Target, a cytosolic protein from Borreliaceae: MRQEKTSKMPFNKVVDRRLKVFWVIQKLQHNYFKNKKKYSLKNVVMMVNSILEKKGFKTVTKRTIQSDIKNFEEIGLLKTNFNPLGKNNGSFTYYIINKTLEKIANKAISKTYFIQKKKT

Starting binder, a nanobody: EVQLVESGGGLVQAGGSLGLSCSASGLTDSVPAEGWYRQAPGKQREFVARIHFVGNERYADTVKGRFTISRDNAKNTVYLQMNSLKPEDTAVYYCSSLHFLIPRYWGQGTLVTVSS

Here is the predicted structure of the unmutated complex.
């Protein structure tokens, strides 16, 4: 049952932004686990805003993106992992995405986002 | 349009029990999580309990062991069983549906008053 025909929703800038936030986190997480490239919330914010600017949208604040991430944490889609690197090396943060909920999210995203893209 | 309607609020004596329900309408698919929040007069709204689509439950420390959240997926209804109620549990209780991408929805709230 992978039909794209679902309920209709108008374009929503919060939905669009949250798709970009999630995609950026997936990319950064992949690069961290595969290539050991650390990242921070600053990188998430910069990458999301870069995408928004290229698409002609206004950039958003760090607080706005933190709110999007908090929403993902509240629903259990991801959790924030804080790892101190020792006393002389500071610390870093990375996200762990719940694989089961990622599958459910992809299904919900396909229904909601596909219809919105068709209408815009 | 998604609408959330809370019911079951009322006046109860300390040590008593009360069951709240939240009925959802206008939903076309499963939501990833649903939860209860409360706001006492003059205080910020605070988290009470949350149930994820896969059945995981989370509770605020102040209600653990006393409150139980559950869900009937066929009825699109979430329940909050509150036992061993204390006067500090007095608040307006709100249910909320949490979604992957769209902003969360809130109910209008139901008042729970626990008298000593």
């Amino acid at each position: 049952m992978r039909q794209e025909k679902t309920s209709k929703m108008p374009f929503n800038k919060v939905v669009d932004r949250r798709l970009k936030v999630f995609w950026v986190i997936q990319k950064l997480q992949h690069n961290y686990f595969k290539n050991k490239k650390k990242y921070s919330l600053k990188n998430v914010v910069m990458m999301v805003n870069s995408i928004l600017e290229k698409k002609g949208f206004k950039t958003v604040t760090k607080r706005t993106i933190q709110s999007d991430i908090k929403n993902f944490e509240e629903i259990g889609l991801l959790k924030t992992n804080f790892n101190p690197l020792g006393k002389n090396n500071g610390s870093f943060t990375y996200y762990i995405i719940n694989k089961t909920l990622e599958k459910i999210a992809n299904k919900a995203i396909s229904k909601t986002y596909f219809i919105q893209k068709k209408k815009t | 349009e998604v609408q959330l309607v809370e019911s079951g609020g009322g006046l109860v004596q300390a040590g008593g029990s009360l069951g709240l329900s939240c009925s959802a309408s206008g939903l076309t698919d499963s939501v990833p999580a649903e939860g209860w929040y409360r706001q006492a007069p003059g205080k910020q709204r605070e988290f009470v309990a949350r149930i994820h689509f896969v059945g995981n439950e989370r509770y605020a420390d102040t209600v653990k062991g006393r409150f139980t959240i559950s869900r009937d997926n066929a009825k699109n209804t979430v329940y909050l069983q509150m036992n061993s109620l204390k006067p500090e549990d007095t608040a307006v209780y709100y249910c909320s549906s949490l979604h992957f991408l769209i902003p969360r929805y809130w109910g209008q709230g139901t008042l729970v008053t626990v008298s000593s």

The site is mostly helical, with hydrophobic target residues such as Ile75, Leu101 and Ile104 alongside the charged Arg18, Glu74 and Lys111. Numbering is sequential along each chain. All structures and binding outcomes here are computer predictions, not measurements.

## Mutant 1

What does swapping the binder's Phe53 to Val in CDR2 do?

Prediction: Computed binding goes up sharply, and the swap is kept. Phenylalanine rests against target Ile104, whereas valine only grazes target Leu101. These contacts do not explain the gain, though the ring may be too bulky here.

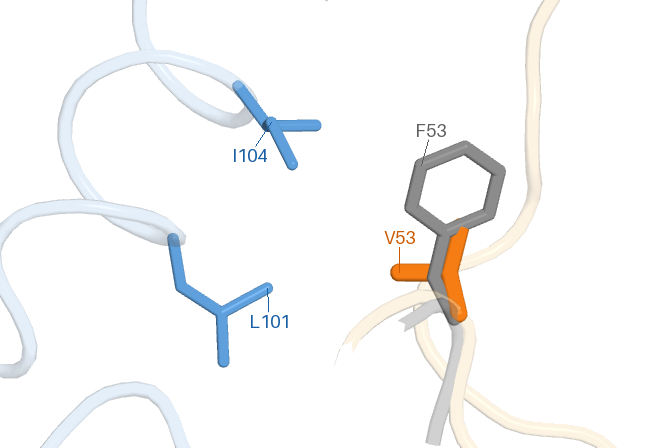
Phe53 to Val near target Leu101 and Ile104, with the old side chain gray, the new one orange and target residues blue. Here and below, any dashes link polar atoms that lie close in one sampled model; some don't hold up in repeat predictions, and the text doesn't count them.

## Mutant 2

What follows from Arg50 to Lys in CDR2?

Prediction: The effect is strongly negative, so arginine stays. It lies against target Glu74 and forms a salt bridge, while lysine hardly reaches that residue. Neighboring contacts also shift, but positive charge alone seems insufficient.

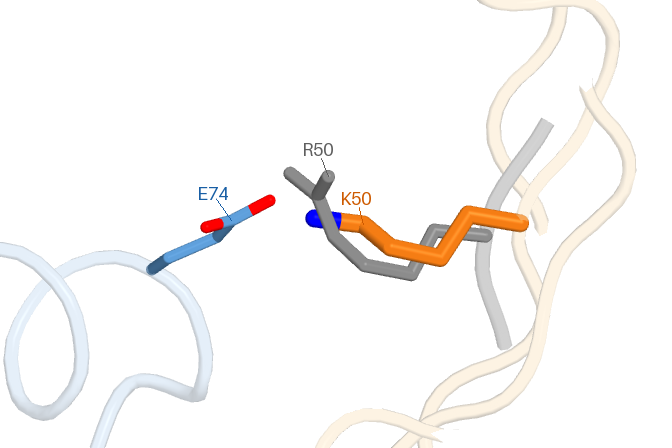
Arg50 to Lys beside target Glu74.

## Mutant 3

How does Leu98 to Asn in CDR3 fare?

Prediction: It badly underperforms the best design so far in silico and is dropped. Leucine nestles against target Glu74 and Ile75; asparagine yields no reliable bound structure. A polar amide probably cannot replace that nonpolar contact.

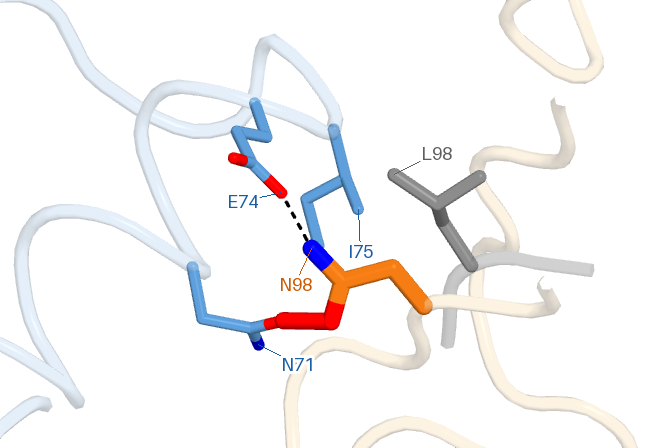
Leu98 to Asn with target Asn71, Glu74 and Ile75.

## Mutant 4

What about Phe100 to Leu in CDR3?

Prediction: Computed binding drops steeply, and phenylalanine remains. Its ring contacts target Ile75, Leu101, Ile104 and Ala105. The mutant cannot be placed with confidence, perhaps because leucine fills too little of this hydrophobic patch.

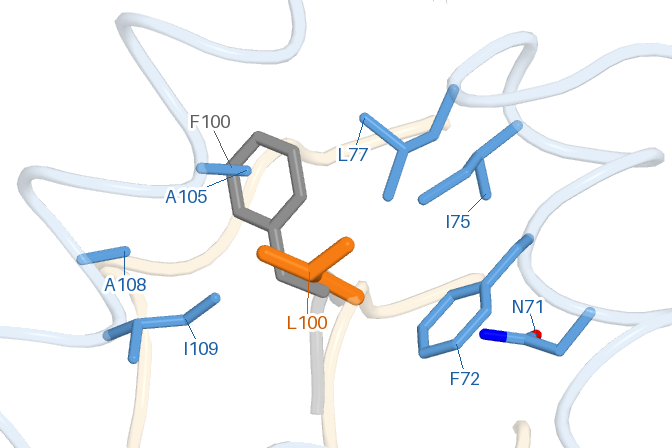
Phe100 to Leu amid target Phe72, Ile75, Leu77 and Ala105.

## Mutant 5

What happens with Ala33 to Met in CDR1?

Prediction: The swap is deleterious in silico and is discarded. Methionine keeps alanine's contact with target Ile75 and adds Glu74, but binder Arg50 and Tyr37 lose their salt bridge and hydrogen bond to that glutamate. The added bulk may displace them.

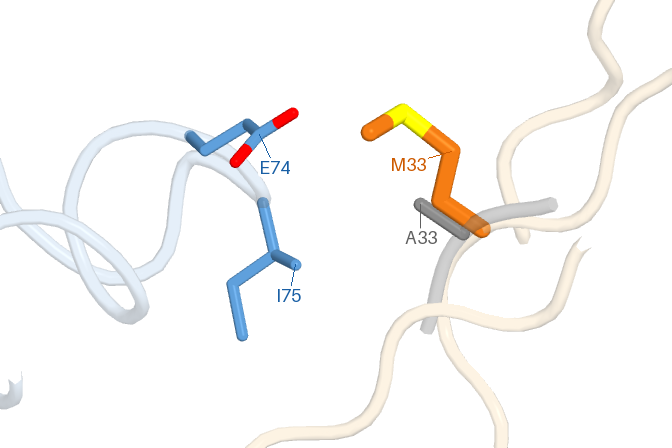
Ala33 to Met beside target Glu74 and Ile75.

## Mutant 6

How do Val54 to Ile in CDR2 and Leu98 to Phe in CDR3 act together?

Prediction: Their effect is very negative, and neither is kept. Originally, Val54 meets target Leu101, and Leu98 meets target Glu74 and Ile75. The mutant gives no dependable complex; crowding is plausible, but either swap could be responsible.

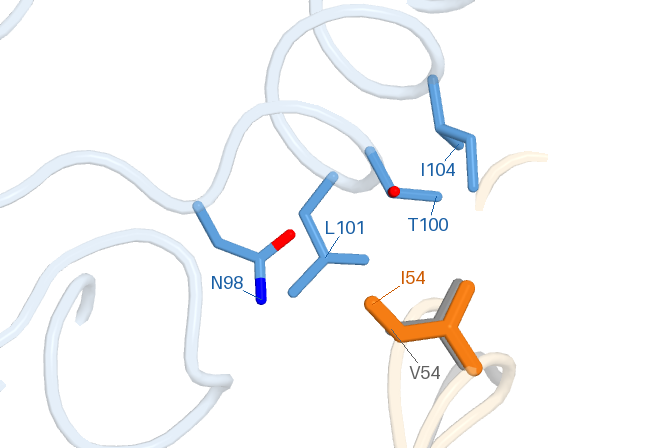
Val54 to Ile near target Asn98, Thr100, Leu101 and Ile104.

## Mutant 7

What does His52 to Asn in CDR2 change?

Prediction: Computed binding goes up, and Asn52 carries forward. Histidine leans on target Ile75, whereas asparagine hydrogen-bonds to its backbone. The compact amide may fit better, despite lost hydrogen bonds elsewhere to target Glu74 and Arg18.

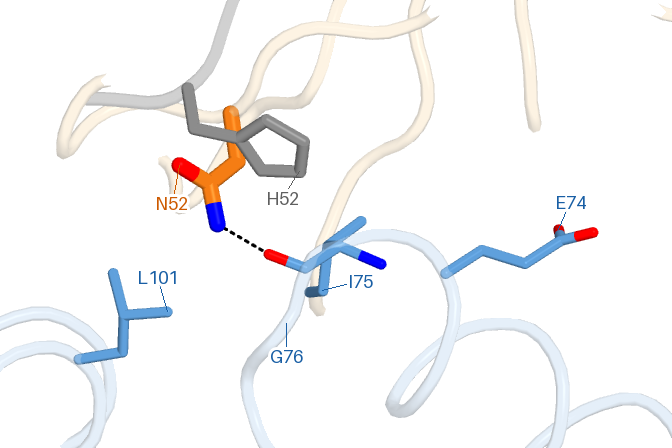
His52 to Asn with target Glu74, Ile75 and Gly76.

## Mutant 8

What comes of Val31 to Ile in CDR1?

Prediction: The swap is about neutral, so valine stays. It already contacts target Ile75, Ile104 and Ala105. Isoleucine also reaches target Leu101, with no evident benefit.

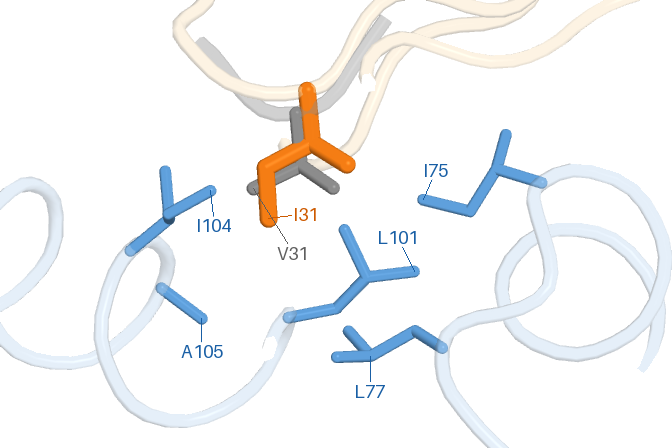
Val31 to Ile among target Ile75, Leu101, Ile104 and Ala105.

## Mutant 9

How does Ala33 to Lys in CDR1 turn out?

Prediction: It is highly deleterious in silico and is set aside. Alanine sits against target Ile75, while lysine leaves the binding arrangement uncertain. As with methionine, space seems limiting, and burying a charge could add to the cost.

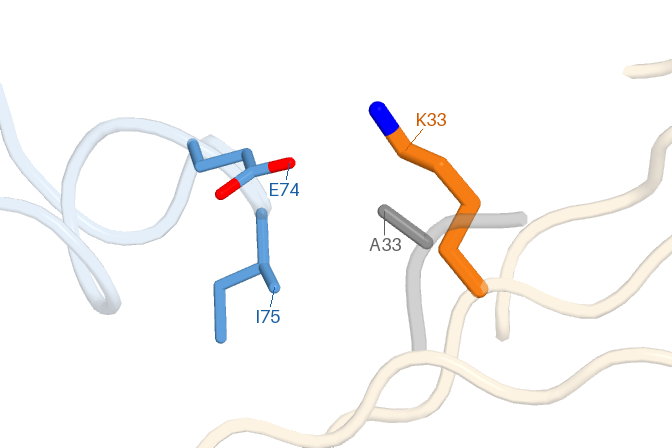
Ala33 to Lys near target Glu74 and Ile75.

## Mutant 10

What if Phe100 to Leu accompanies Leu101 to Tyr in the binder's CDR3?

Prediction: Computed binding goes far down, and both are dropped. Phe100 now contacts target Phe22, Phe72, Leu77, Ala105 and Ile109, while binder Leu101 meets target Val15, Arg18 and Leu19. No trustworthy structure emerges for the mutant. Leu100 alone was already damaging, so tyrosine's role is unclear.

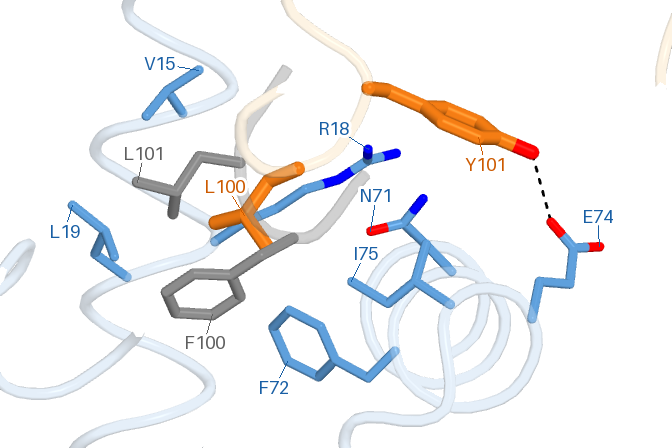
Phe100 to Leu and Leu101 to Tyr with target Val15, Arg18, Leu19 and Phe72.

## Mutant 11

What is the effect of Asp29 to Asn in CDR1?

Prediction: The effect is negative, so aspartate remains. Its salt bridge to target Lys111 gives way to a contact with target Ala108. Since the two side chains are similar in size, the charge probably matters.

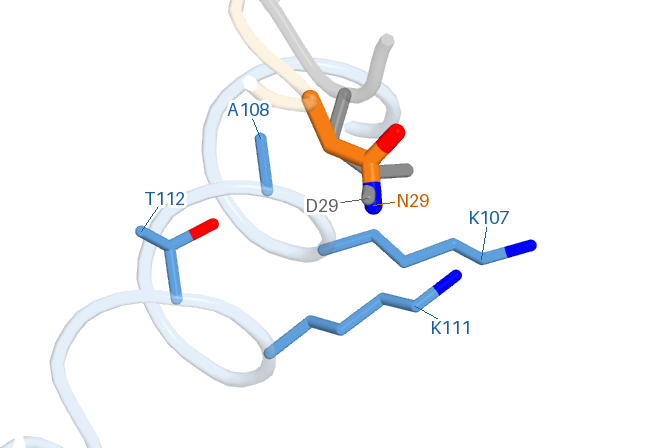
Asp29 to Asn near target Ala108 and Lys111.

## Mutant 12

How do Pro32 to Tyr in CDR1 and Val53 to Ile in CDR2 fare together?

Prediction: They outperform the best design so far in silico, and both are kept. Tyrosine brushes target Ile75, where proline made no lasting contact. Isoleucine settles against target Leu101 and Ile104, which valine only skimmed. Closer aliphatic packing may help, but neither swap is tested alone.

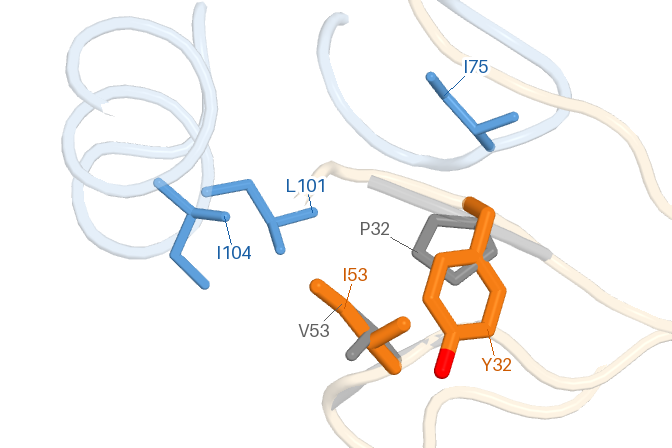
Pro32 to Tyr and Val53 to Ile with target Ile75, Leu101 and Ile104.

## Mutant 13

What about Ser30 to Thr in CDR1 with Arg50 to Tyr in CDR2?

Prediction: The pair is strongly deleterious in silico and is discarded. Position 30 makes only glancing contact either way. Tyrosine retains arginine's hydrogen bond to the target Glu74 backbone but loses the packing there, a possible cause that this pair cannot isolate.

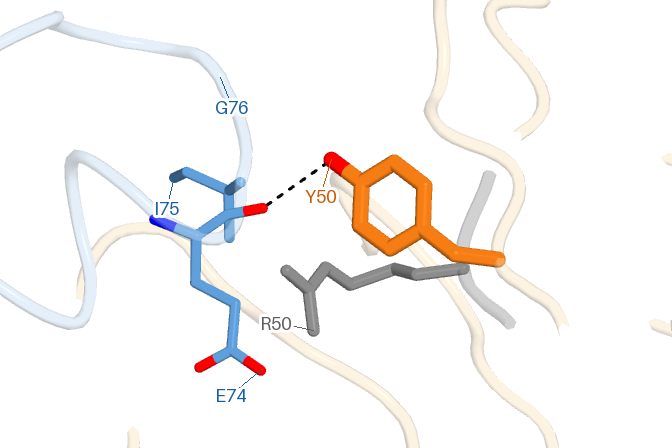
Arg50 to Tyr beside target Glu74, Ile75 and Gly76.

## Mutant 14

What does His99 to Gln in CDR3 do?

Prediction: Computed binding goes down, and histidine stays. Both residues hydrogen-bond through their backbone to target Arg18 and Asn71, so direct contacts offer no explanation. Binder Ile53 loses touch with target Ile104, suggesting an indirect effect.

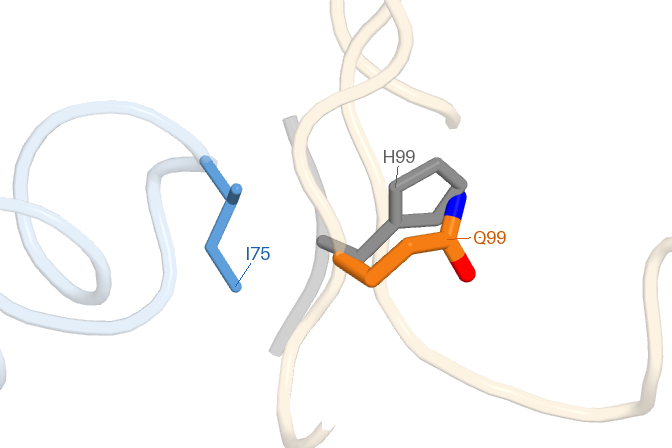
His99 to Gln near target Ile75.

## Mutant 15

What happens when Val31 to Leu in CDR1 joins His99 to Gln?

Prediction: The mutant underperforms by a wide margin in silico and is dropped. Leucine trades target Ile104 for Leu77, and binder Asp29 loses its salt bridge. Gln99 keeps the backbone bonds and costs less alone, so leucine's shape likely adds to the harm.

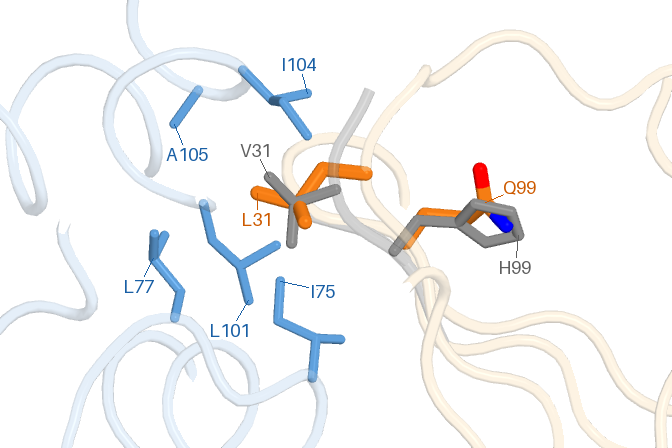
Val31 to Leu and His99 to Gln with target Ile75, Leu77 and Ile104.

## Mutant 16

What results from Ala33 to Gln in CDR1 plus Leu101 to Ile in CDR3?

Prediction: The effect is sharply negative, and neither carries forward. Glutamine still meets target Ile75, while isoleucine exchanges target Thr112 for Tyr113, and nearby polar contacts rearrange. Bulk at position 33 is again suspect, though either swap may contribute.

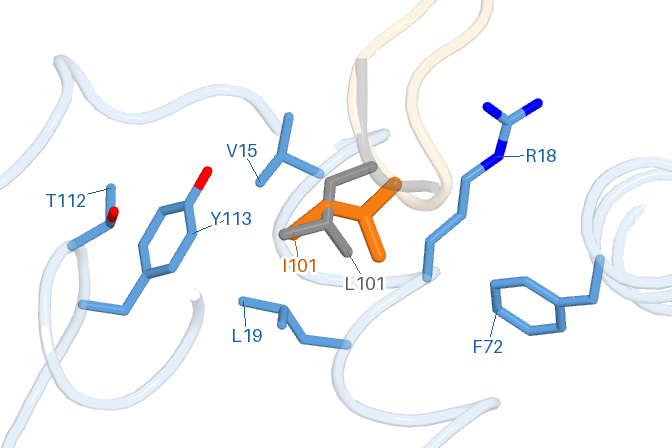
Binder Leu101 to Ile among target Val15, Arg18, Leu19, Thr112 and Tyr113.

## Mutant 17

How does Phe100 to Gly in CDR3 compare?

Prediction: Computed binding plunges, so phenylalanine is retained. Glycine removes the ring that contacts target Phe22, Phe72 and their hydrophobic neighbors, and no convincing complex results. As with leucine, the pocket is probably underfilled.

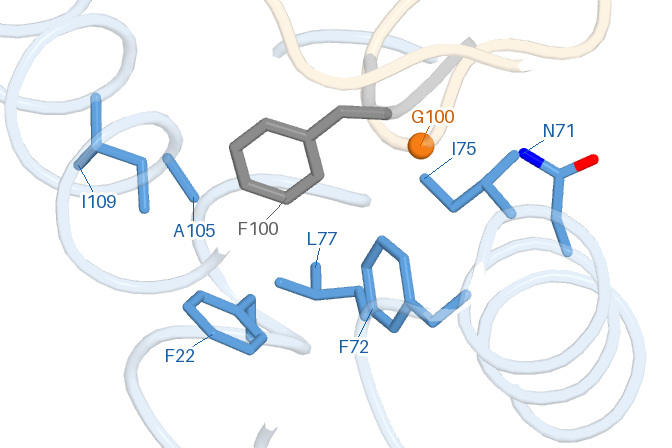
Phe100 to Gly amid target Phe22, Phe72, Leu77 and Ile109.

## Mutant 18

What follows from Tyr32 to Lys in CDR1?

Prediction: The swap is deleterious in silico, and tyrosine stays. Both side chains merely graze target Ile75. The cost may arise elsewhere, as binder Asp29 loses its salt bridge to target Lys111 and binder Ile53 parts from target Ile104.

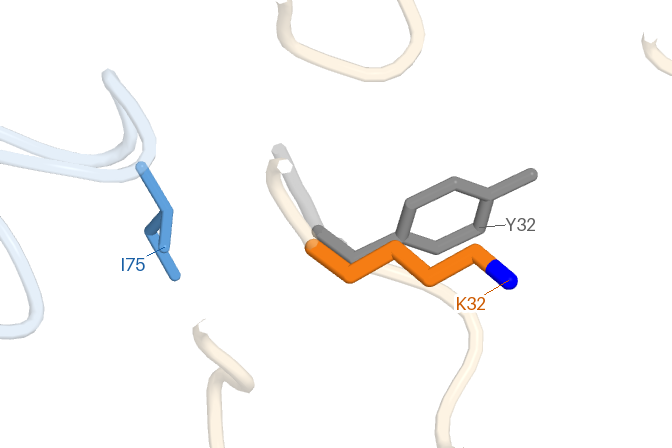
Tyr32 to Lys near target Ile75.

## The resulting design

The best design overall carries Pro32 to Tyr, His52 to Asn and Phe53 to Ile, by way of valine. It far outperforms the starting nanobody in silico, with a confidently predicted interface.

Final sequence: EVQLVESGGGLVQAGGSLGLSCSASGLTDSVYAEGWYRQAPGKQREFVARINIVGNERYADTVKGRFTISRDNAKNTVYLQMNSLKPEDTAVYYCSSLHFLIPRYWGQGTLVTVSS

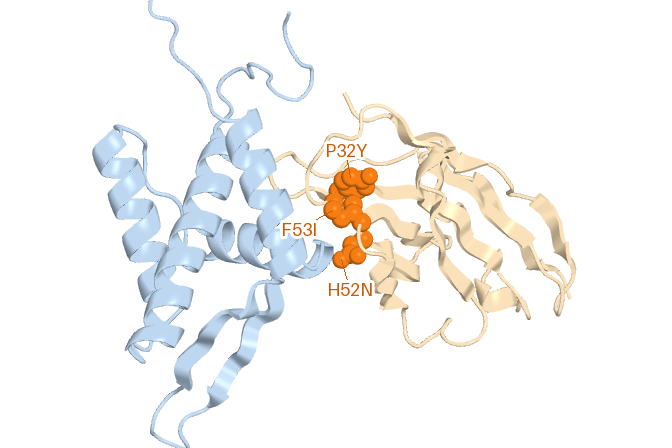
The final complex, with the target pale blue, the binder pale orange and side chains that differ from the start as orange spheres.

## What does this target want from a binder?

The predictions favor a hydrophobic center supplied by CDR3: an aromatic Phe100 against target Phe22 and Phe72, Leu98 against target Ile75, and binder Leu101 against target Val15 and Leu19. Beside it, they favor branched aliphatic side chains at binder positions 31, 53 and 54 around target Leu101, with valine or isoleucine at 31 and a small alanine at 33.

Among polar contacts, they favor binder Asp29 opposite target Lys111, Arg50 at target Glu74, and Asn52 at the target Ile75 backbone. Binder Arg104 also pairs with Glu74, and the CDR3 backbone bonds to target Arg18 and Asn71.

The predictions argue against shrinking binder Phe100, enlarging Ala33, making Leu98 polar or neutralizing Asp29. They also disfavor lysine at 32 or 50, phenylalanine at 53 and glutamine at 99.